Designing a nanobody against the SCAN box domain of zinc finger protein 445

The target was the SCAN box domain of mouse zinc finger protein 445.

Target sequence: RQLFRQLRYHESSGPLETLSRLQELCRWWMRPDVLSKAQMLELLVLEQFLSILPGELRTWVQLHCPESGAEVVALLEELQRDL

Starting nanobody, numbered sequentially along the chain: QVQLQESGGGLVQAGGSLRLSCAASGRTSDITVDGWYRQAPGKEREFVATIFRSGYRKYADSVKGRFTISRDNAKNTVYLQMNSLKPEDTAVYYCAALGKLYDASTGSLGSIKLYWGQGTQVTVSS

The predicted pose of the binder on its target:
């Protein structure tokens, strides 16, 4: 997950090597040999949800290592009650 | 802004107990959520416990039943009571506070600042 998110394009590596590395990281992260299509979809939604959170809030949420979008919602709703 | 200072770390035998303290100073009225995190050598910083202003508490599975987070609002201090310590609890423990800058047009979620302490070493010997 972290490695897949952090991969950057390097011109010295070229497009083929970059694609191959992304494919390897995605398989390691998504585990299509173990997870169902629905479970993989949930991981994608979770990654997008985390990525759209504003800076320091995203950091705080990620520190809790949420395993689902529902967990992220629960954290954010509890934080909003303090408002 | 907000400054956080941890204390209470040290060396303890397996099965023992420690209580960590995190004193907050500065604009402490901005703090909404406090938490404890830890980082062992060569590992990423991991969540330990969070306490919300409402009093709701959340713990990592690895510490449930052994660790208790609490807060004394009069002293602006957050505690982590660590019981039944194990060698795998060895780490630098950091307190963190989530503060807000109020913005009526966006609410408080858009103006959030995460503050960290300097860390306190906890070593659990076997």
């Amino acid at each position: 997950r972290q490695l897949f998110r952090q991969l950057r394009y390097h011109e010295s590596s070229g497009p083929l090597e970059t694609l191959s590395r992304l494919q390897e990281l995605c398989r390691w992260w998504m585990r299509p040999d173990v997870l169902s299509k629905a479970q993989m979809l949930e991981l994608l939604v979770l990654e997008q949800f985390l990525s759209i959170l504003p800076g320091e809030l995203r950091t705080w949420v990620q520190l809790h290592c949420p395993e689902s979008g529902a967990e992220v919602v629960a954290l954010l709703e509890e934080l909003q009650r303090d408002l | 802004q907000v400054q956080l200072q941890e204390s209470g770390g040290g060396l303890v035998q397996a099965g023992g107990s420690l209580r960590l303290s995190c004193a907050a100073s500065g604009r402490t009225s901005d703090i909404t959520v406090d938490g404890w995190y830890r980082q062992a050598p060569g590992k990423e910083r991991e969540f330990v416990a969070t306490i919300f202003r409402s009093g709701y508490r959340k713990y990592a599975d690895s510490v449930k039943g052994r660790f208790t987070i609490s807060r004394d609002n009069a002293k602006n201090t957050v505690y982590l009571q660590m019981n039944s310590l194990k060698p795998e609890d060895t780490a630098v423990y950091y307190c963190a506070a989530l503060g807000k800058l109020y913005d009526a047009s966006t609410g408080s979620l858009g103006s959030i600042k995460l503050y960290w302490g300097q860390g306190t070493q906890v070593t659990v010997s076997s």

All structures and outcomes here are computed predictions, and none has been checked by experiment.

The first candidate carried G110E in the binder's CDR3, where the glycine had no lasting contact with the target. It ranked about level with the starting design, which remained the parent sequence. The glutamate found no partner either, and nearby contacts were gained and lost with little apparent net effect.

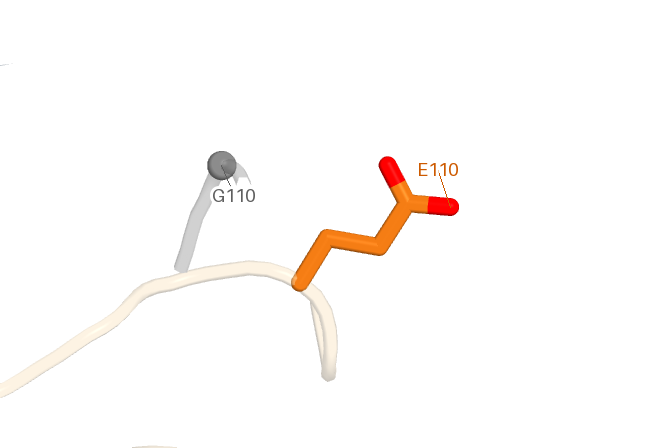
G110E with the old binder laid onto the new pose and the old side chain gray, the new orange; target residues, blue in close-ups, are too distant to appear. These views use one predicted model apiece and draw its polar contacts as dashes; the text goes by what most predictions agree on, which may be fewer bonds.

T32R/Y56K/S108F changed all three binding loops. T32 in CDR1 had grazed target L79 and D82, Y56 in CDR2 had rested against target E78, and S108 in CDR3 had brushed target L83. The candidate ranked higher and became the parent sequence. R32 lay against target L83, K56 kept the E78 contact, and F108 had no stable partner. Binder Y37 also gained a hydrogen bond to target W60. Added positive charge may suit this acidic stretch of the target, though no single mutation can be credited.

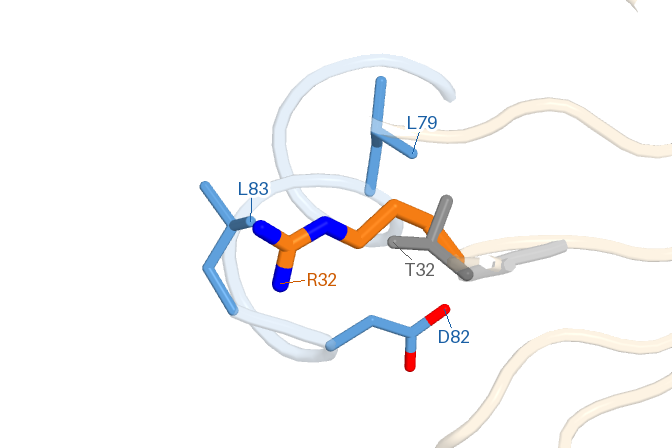
T32R with target L79, D82 and L83.

L109F replaced a CDR3 leucine that touched target P54 in the parent sequence. The mutation was predicted to be helpful and was kept. The phenylalanine reached target L57, L76, L79 and Q80. Its broad ring probably covered this leucine-rich surface more fully, shielding nonpolar atoms from water.

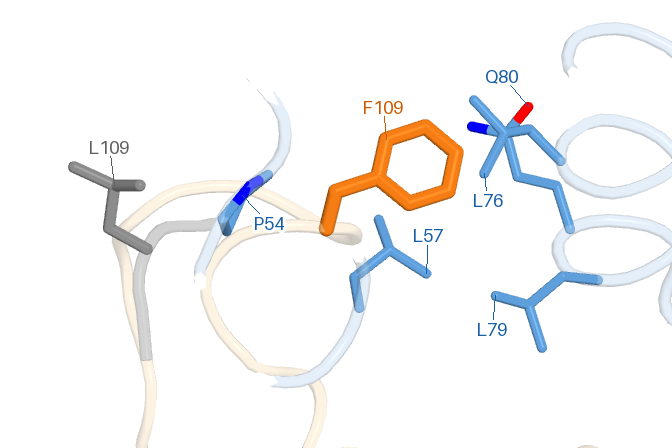
L109F with target P54, L57, L76, L79 and Q80, the old binder laid onto the new pose.

In V33Y/L98K/K113N, V33 of CDR1 and L98 of CDR3 had both sat against target W60 and L79, while K113 of CDR3 had formed a salt bridge with target E56. This candidate came out behind in the prediction and was dropped. Y33 only skimmed target D82, and N113 lost the salt bridge. K98 paired with target D82 and touched L79 and L83, but left W60. Although binder D34 now hydrogen-bonded to that tryptophan, the new polar contacts may not have repaid the loss of its hydrophobic neighbors and of the E56 pairing.

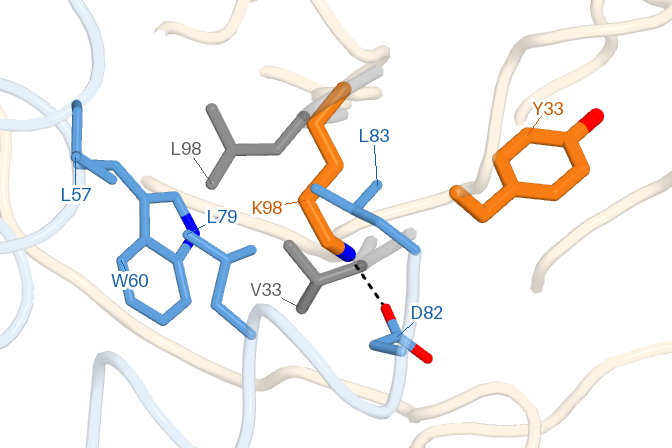
L98K and V33Y with target L57, W60, L79, D82 and L83.

R32Y exchanged a CDR1 arginine that by now leaned on target L79, hydrogen-bonded to the backbone of L79 and Q80, and formed a salt bridge with D82. It was expected to reduce affinity, so the arginine stayed. The tyrosine lay against target L79 and L83 without those polar bonds. The target's helix ends here, and such ends expose backbone carbonyls, which a positive side chain with several hydrogen-bond donors probably satisfies better.

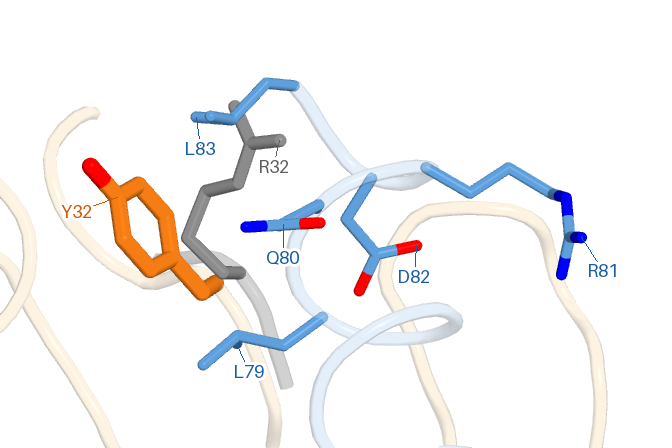
R32Y with target L79, Q80, R81, D82 and L83.

I112L altered a CDR3 isoleucine that sat against target L57. The candidate came out ahead in the prediction and was carried forward. The leucine itself only brushed target E56, L57 and L79, so its own contacts do not explain the gain. The benefit may have been indirect, as binder R53 gained a salt bridge with target D82 and binder S54 met target R81.

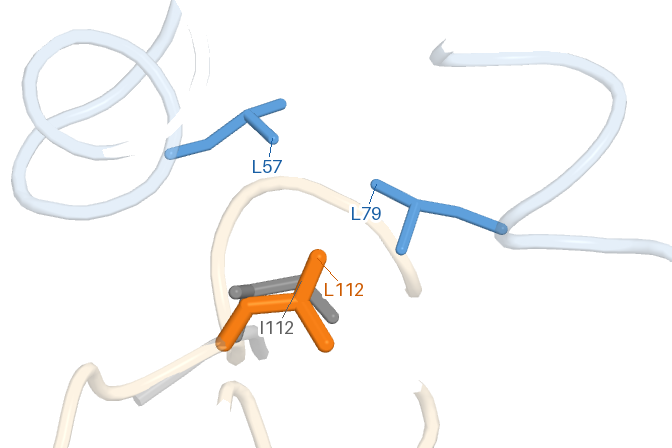
I112L with target L57 and L79.

F52N/L112S/L114I changed that lightly engaged leucine and two more involved residues. F52 in CDR2 had covered target W60, E78 and L79, while L114 in CDR3 had touched target T59 and W60 and made a backbone hydrogen bond with E56. The candidate ranked far lower and was discarded. No reliable pose emerged, so new contacts could not be assigned. Losing the aromatic ring over W60 and L79 is a plausible cause, but the mutations were not tested separately.

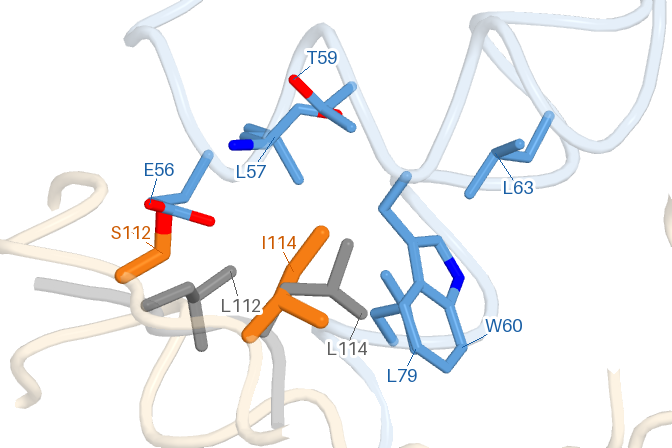
L114I and L112S with target E56, L57, T59, W60, L63 and L79.

R32Y was then tried in the parent sequence containing L112, where the arginine bonded to the backbone of target L79, Q80 and R81 and paired with D82. The prediction marked it as harmful, and it was not kept. The tyrosine scarcely reached target L79, and binder R53 also lost its salt bridge to D82. This reinforced the inference that the arginine's polar bonds mattered.

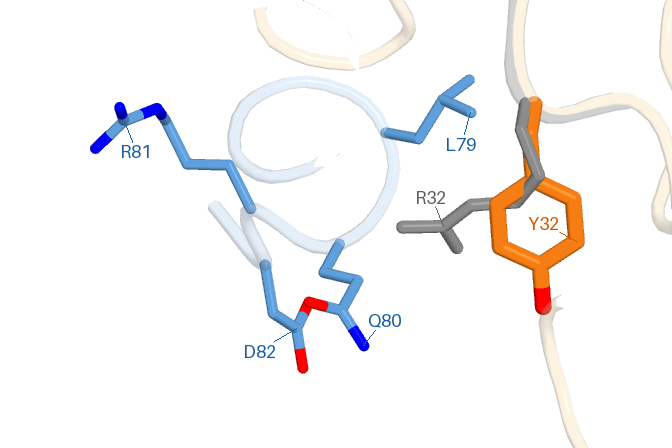
R32Y with target L79, Q80, R81 and D82.

Next came T50S/S54E/L112F. In CDR2, T50 had touched target H64, and S54 had hydrogen-bonded to target E78 and rested on R81; L112 in CDR3 had only grazed target E56, L57 and L79. The candidate ranked lower, leaving the parent sequence unchanged. S50 nearly lost contact with H64, and E54 placed a negative charge beside E78. F112 did settle against target L57 and L79, but binder R32 lost backbone bonds to target Q80 and R81. Charge repulsion was a likely contributor.

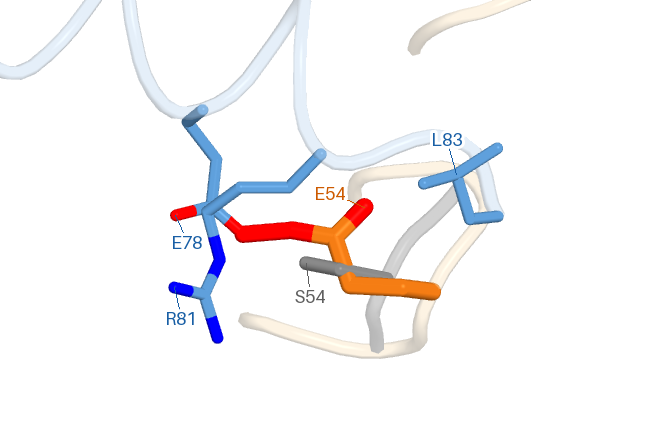
S54E with target E78, R81 and L83.

V33A/K58L/K113R involved a CDR1 valine against target W60 and L79, a CDR2 lysine against target L75, and the CDR3 lysine paired with target E56. Together the mutations were expected to enhance affinity, and all three were adopted. A33 and L58 made only glancing contacts, and R113 touched E56 without a salt bridge. Elsewhere, binder R32 settled onto target L79 and binder L112 onto target L57. The loops may have seated differently, but the contacts offer no clear explanation.

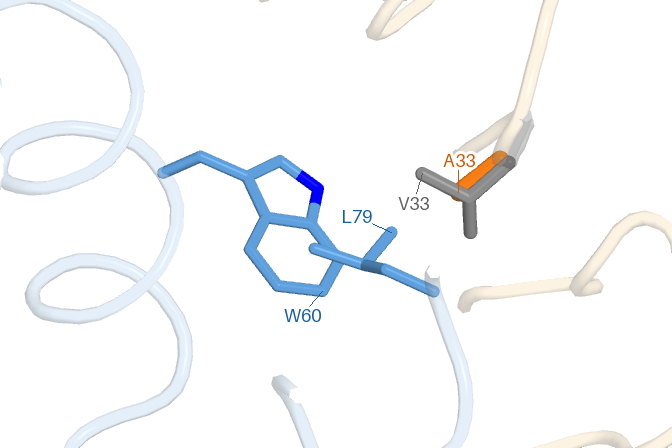
V33A with target W60 and L79.

In R53Q/L98E/F108L, R53 of CDR2 had paired with target D82. In CDR3, L98 had covered target W60 and L79, and F108 had come to rest on target L79 and Q80. This candidate fell far behind in the prediction and was set aside. Its pose was too uncertain for contacts to be read. Burying a glutamate on a hydrophobic patch is generally costly, and removing a positive partner for D82 may have compounded the damage.

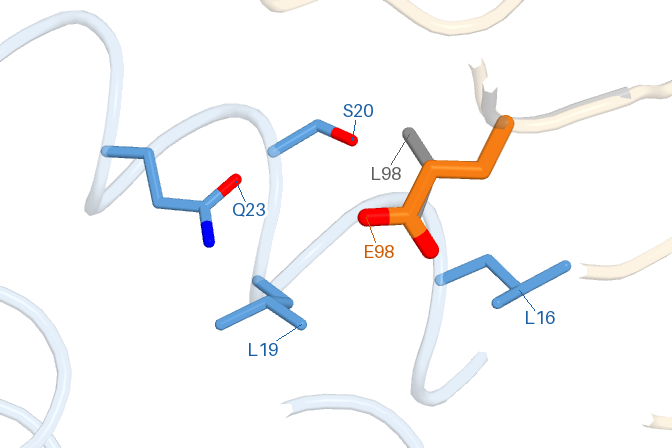
L98E with target L16, L19, S20 and Q23, the old binder laid onto the new pose.

A33Y/T50Y/K56H replaced a CDR1 alanine that skimmed target W60 and L79, a CDR2 threonine hydrogen-bonded to target H64, and a CDR2 lysine against target E78. It was predicted to be very harmful and was rejected. Y33 touched W60 and hydrogen-bonded to H64, Y50 also met H64, and H56 stayed on E78. However, the binder's framework lost contacts, with Y37 leaving target L63 and F47 leaving H64. The two bulky tyrosines may have crowded the framework away, a reminder that new contacts can displace existing ones.

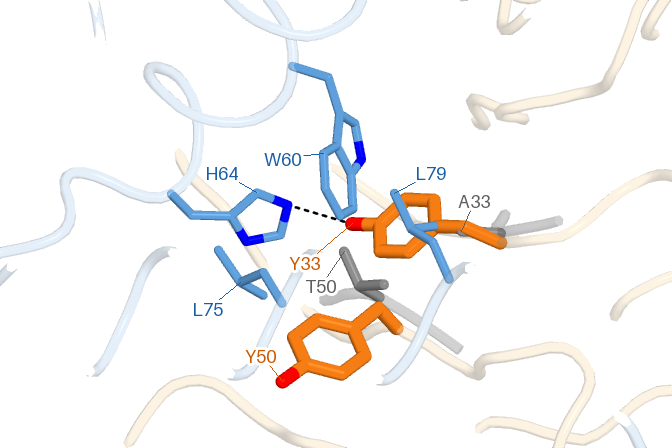
A33Y and T50Y with target W60, H64, L75 and L79.

R57T/L101E/S111N changed one CDR2 residue and two in CDR3, none in sustained contact with the target. It ranked slightly lower and was not retained. The replacements made no steady contacts either. The small penalty may have been indirect, since binder R32 and S54 both lost interactions with target R81.

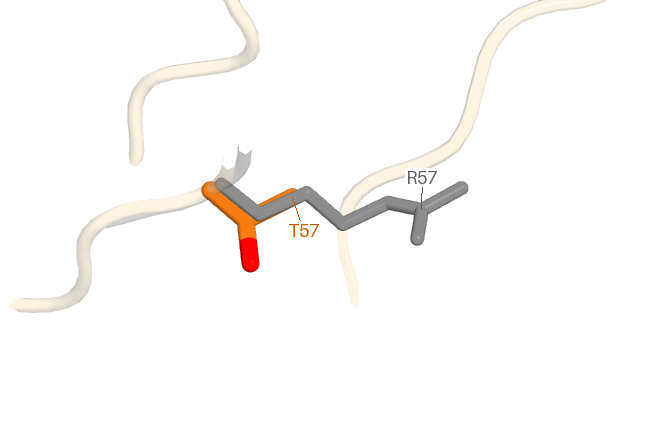
R57T, with no target residue near enough to be drawn.

D30G removed a CDR1 aspartate that had no regular partner on the target. It was predicted to be harmless but offered no gain, so the parent sequence stood. The glycine also stayed clear of the target. Binder R53 lost its salt bridge with target D82, suggesting that this pairing was not essential.

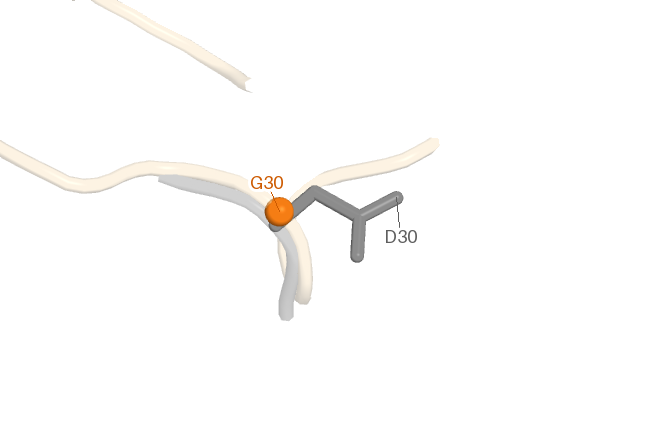
D30G, with no target residue close enough to show.

L101E was tested alone, at a CDR3 leucine with no persistent target contact. The ranking hardly moved, and the leucine was retained. The glutamate likewise stayed off the interface, so the earlier small penalty probably came from R57T, S111N or the combination.

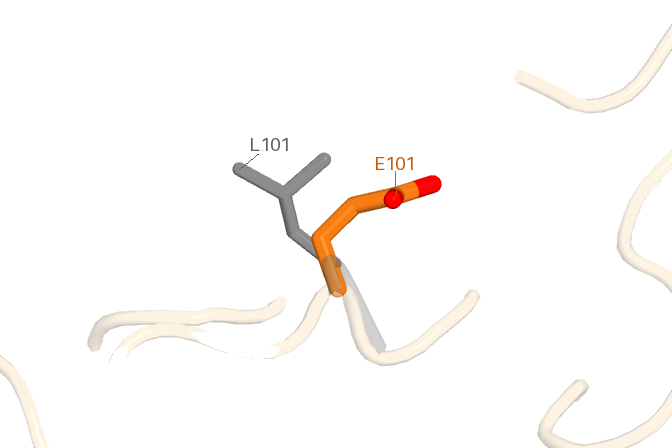
L101E, with no target residue within drawing range.

The best design combined T32R/V33A/Y56K/K58L/S108F/L109F/I112L/K113R. It ranked far higher than the starting nanobody, and its interface was predicted with confidence.

Final sequence: QVQLQESGGGLVQAGGSLRLSCAASGRTSDIRADGWYRQAPGKEREFVATIFRSGKRLYADSVKGRFTISRDNAKNTVYLQMNSLKPEDTAVYYCAALGKLYDASTGFFGSLRLYWGQGTQVTVSS

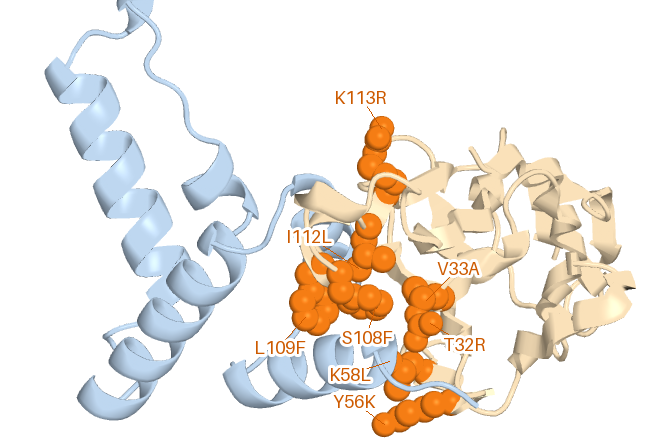
The final complex, with the target pale blue, the binder pale orange and side chains that differ from the start as orange spheres.

The predictions favored hydrophobic cover for the target surface around L57, W60, L76 and L79. Binder F52 and L98 lay over W60 and L79, F108 over L79 and Q80, and L114 against T59 and W60, with a backbone hydrogen bond to E56. Near target L57, phenylalanine at binder position 109 and leucine at 112 each helped as single mutations. Binder T50 and framework residues Y37, F47 and W116 completed the interface at target L63 and H64.

At the end of the target's last helix, the predictions favored positive charge and hydrogen-bond donors. The clearest case was arginine at binder position 32, which engaged target D82 and the backbone of L79 to R81, while binder S54 and K56 met target E78. Tyrosine at 32 was disfavored in both backgrounds tested. More tentatively, because these changes came in groups, the predictions argued against a charged residue at binder position 98, a small polar one at 52, an acid at 54, and bulky rings at 33 and 50.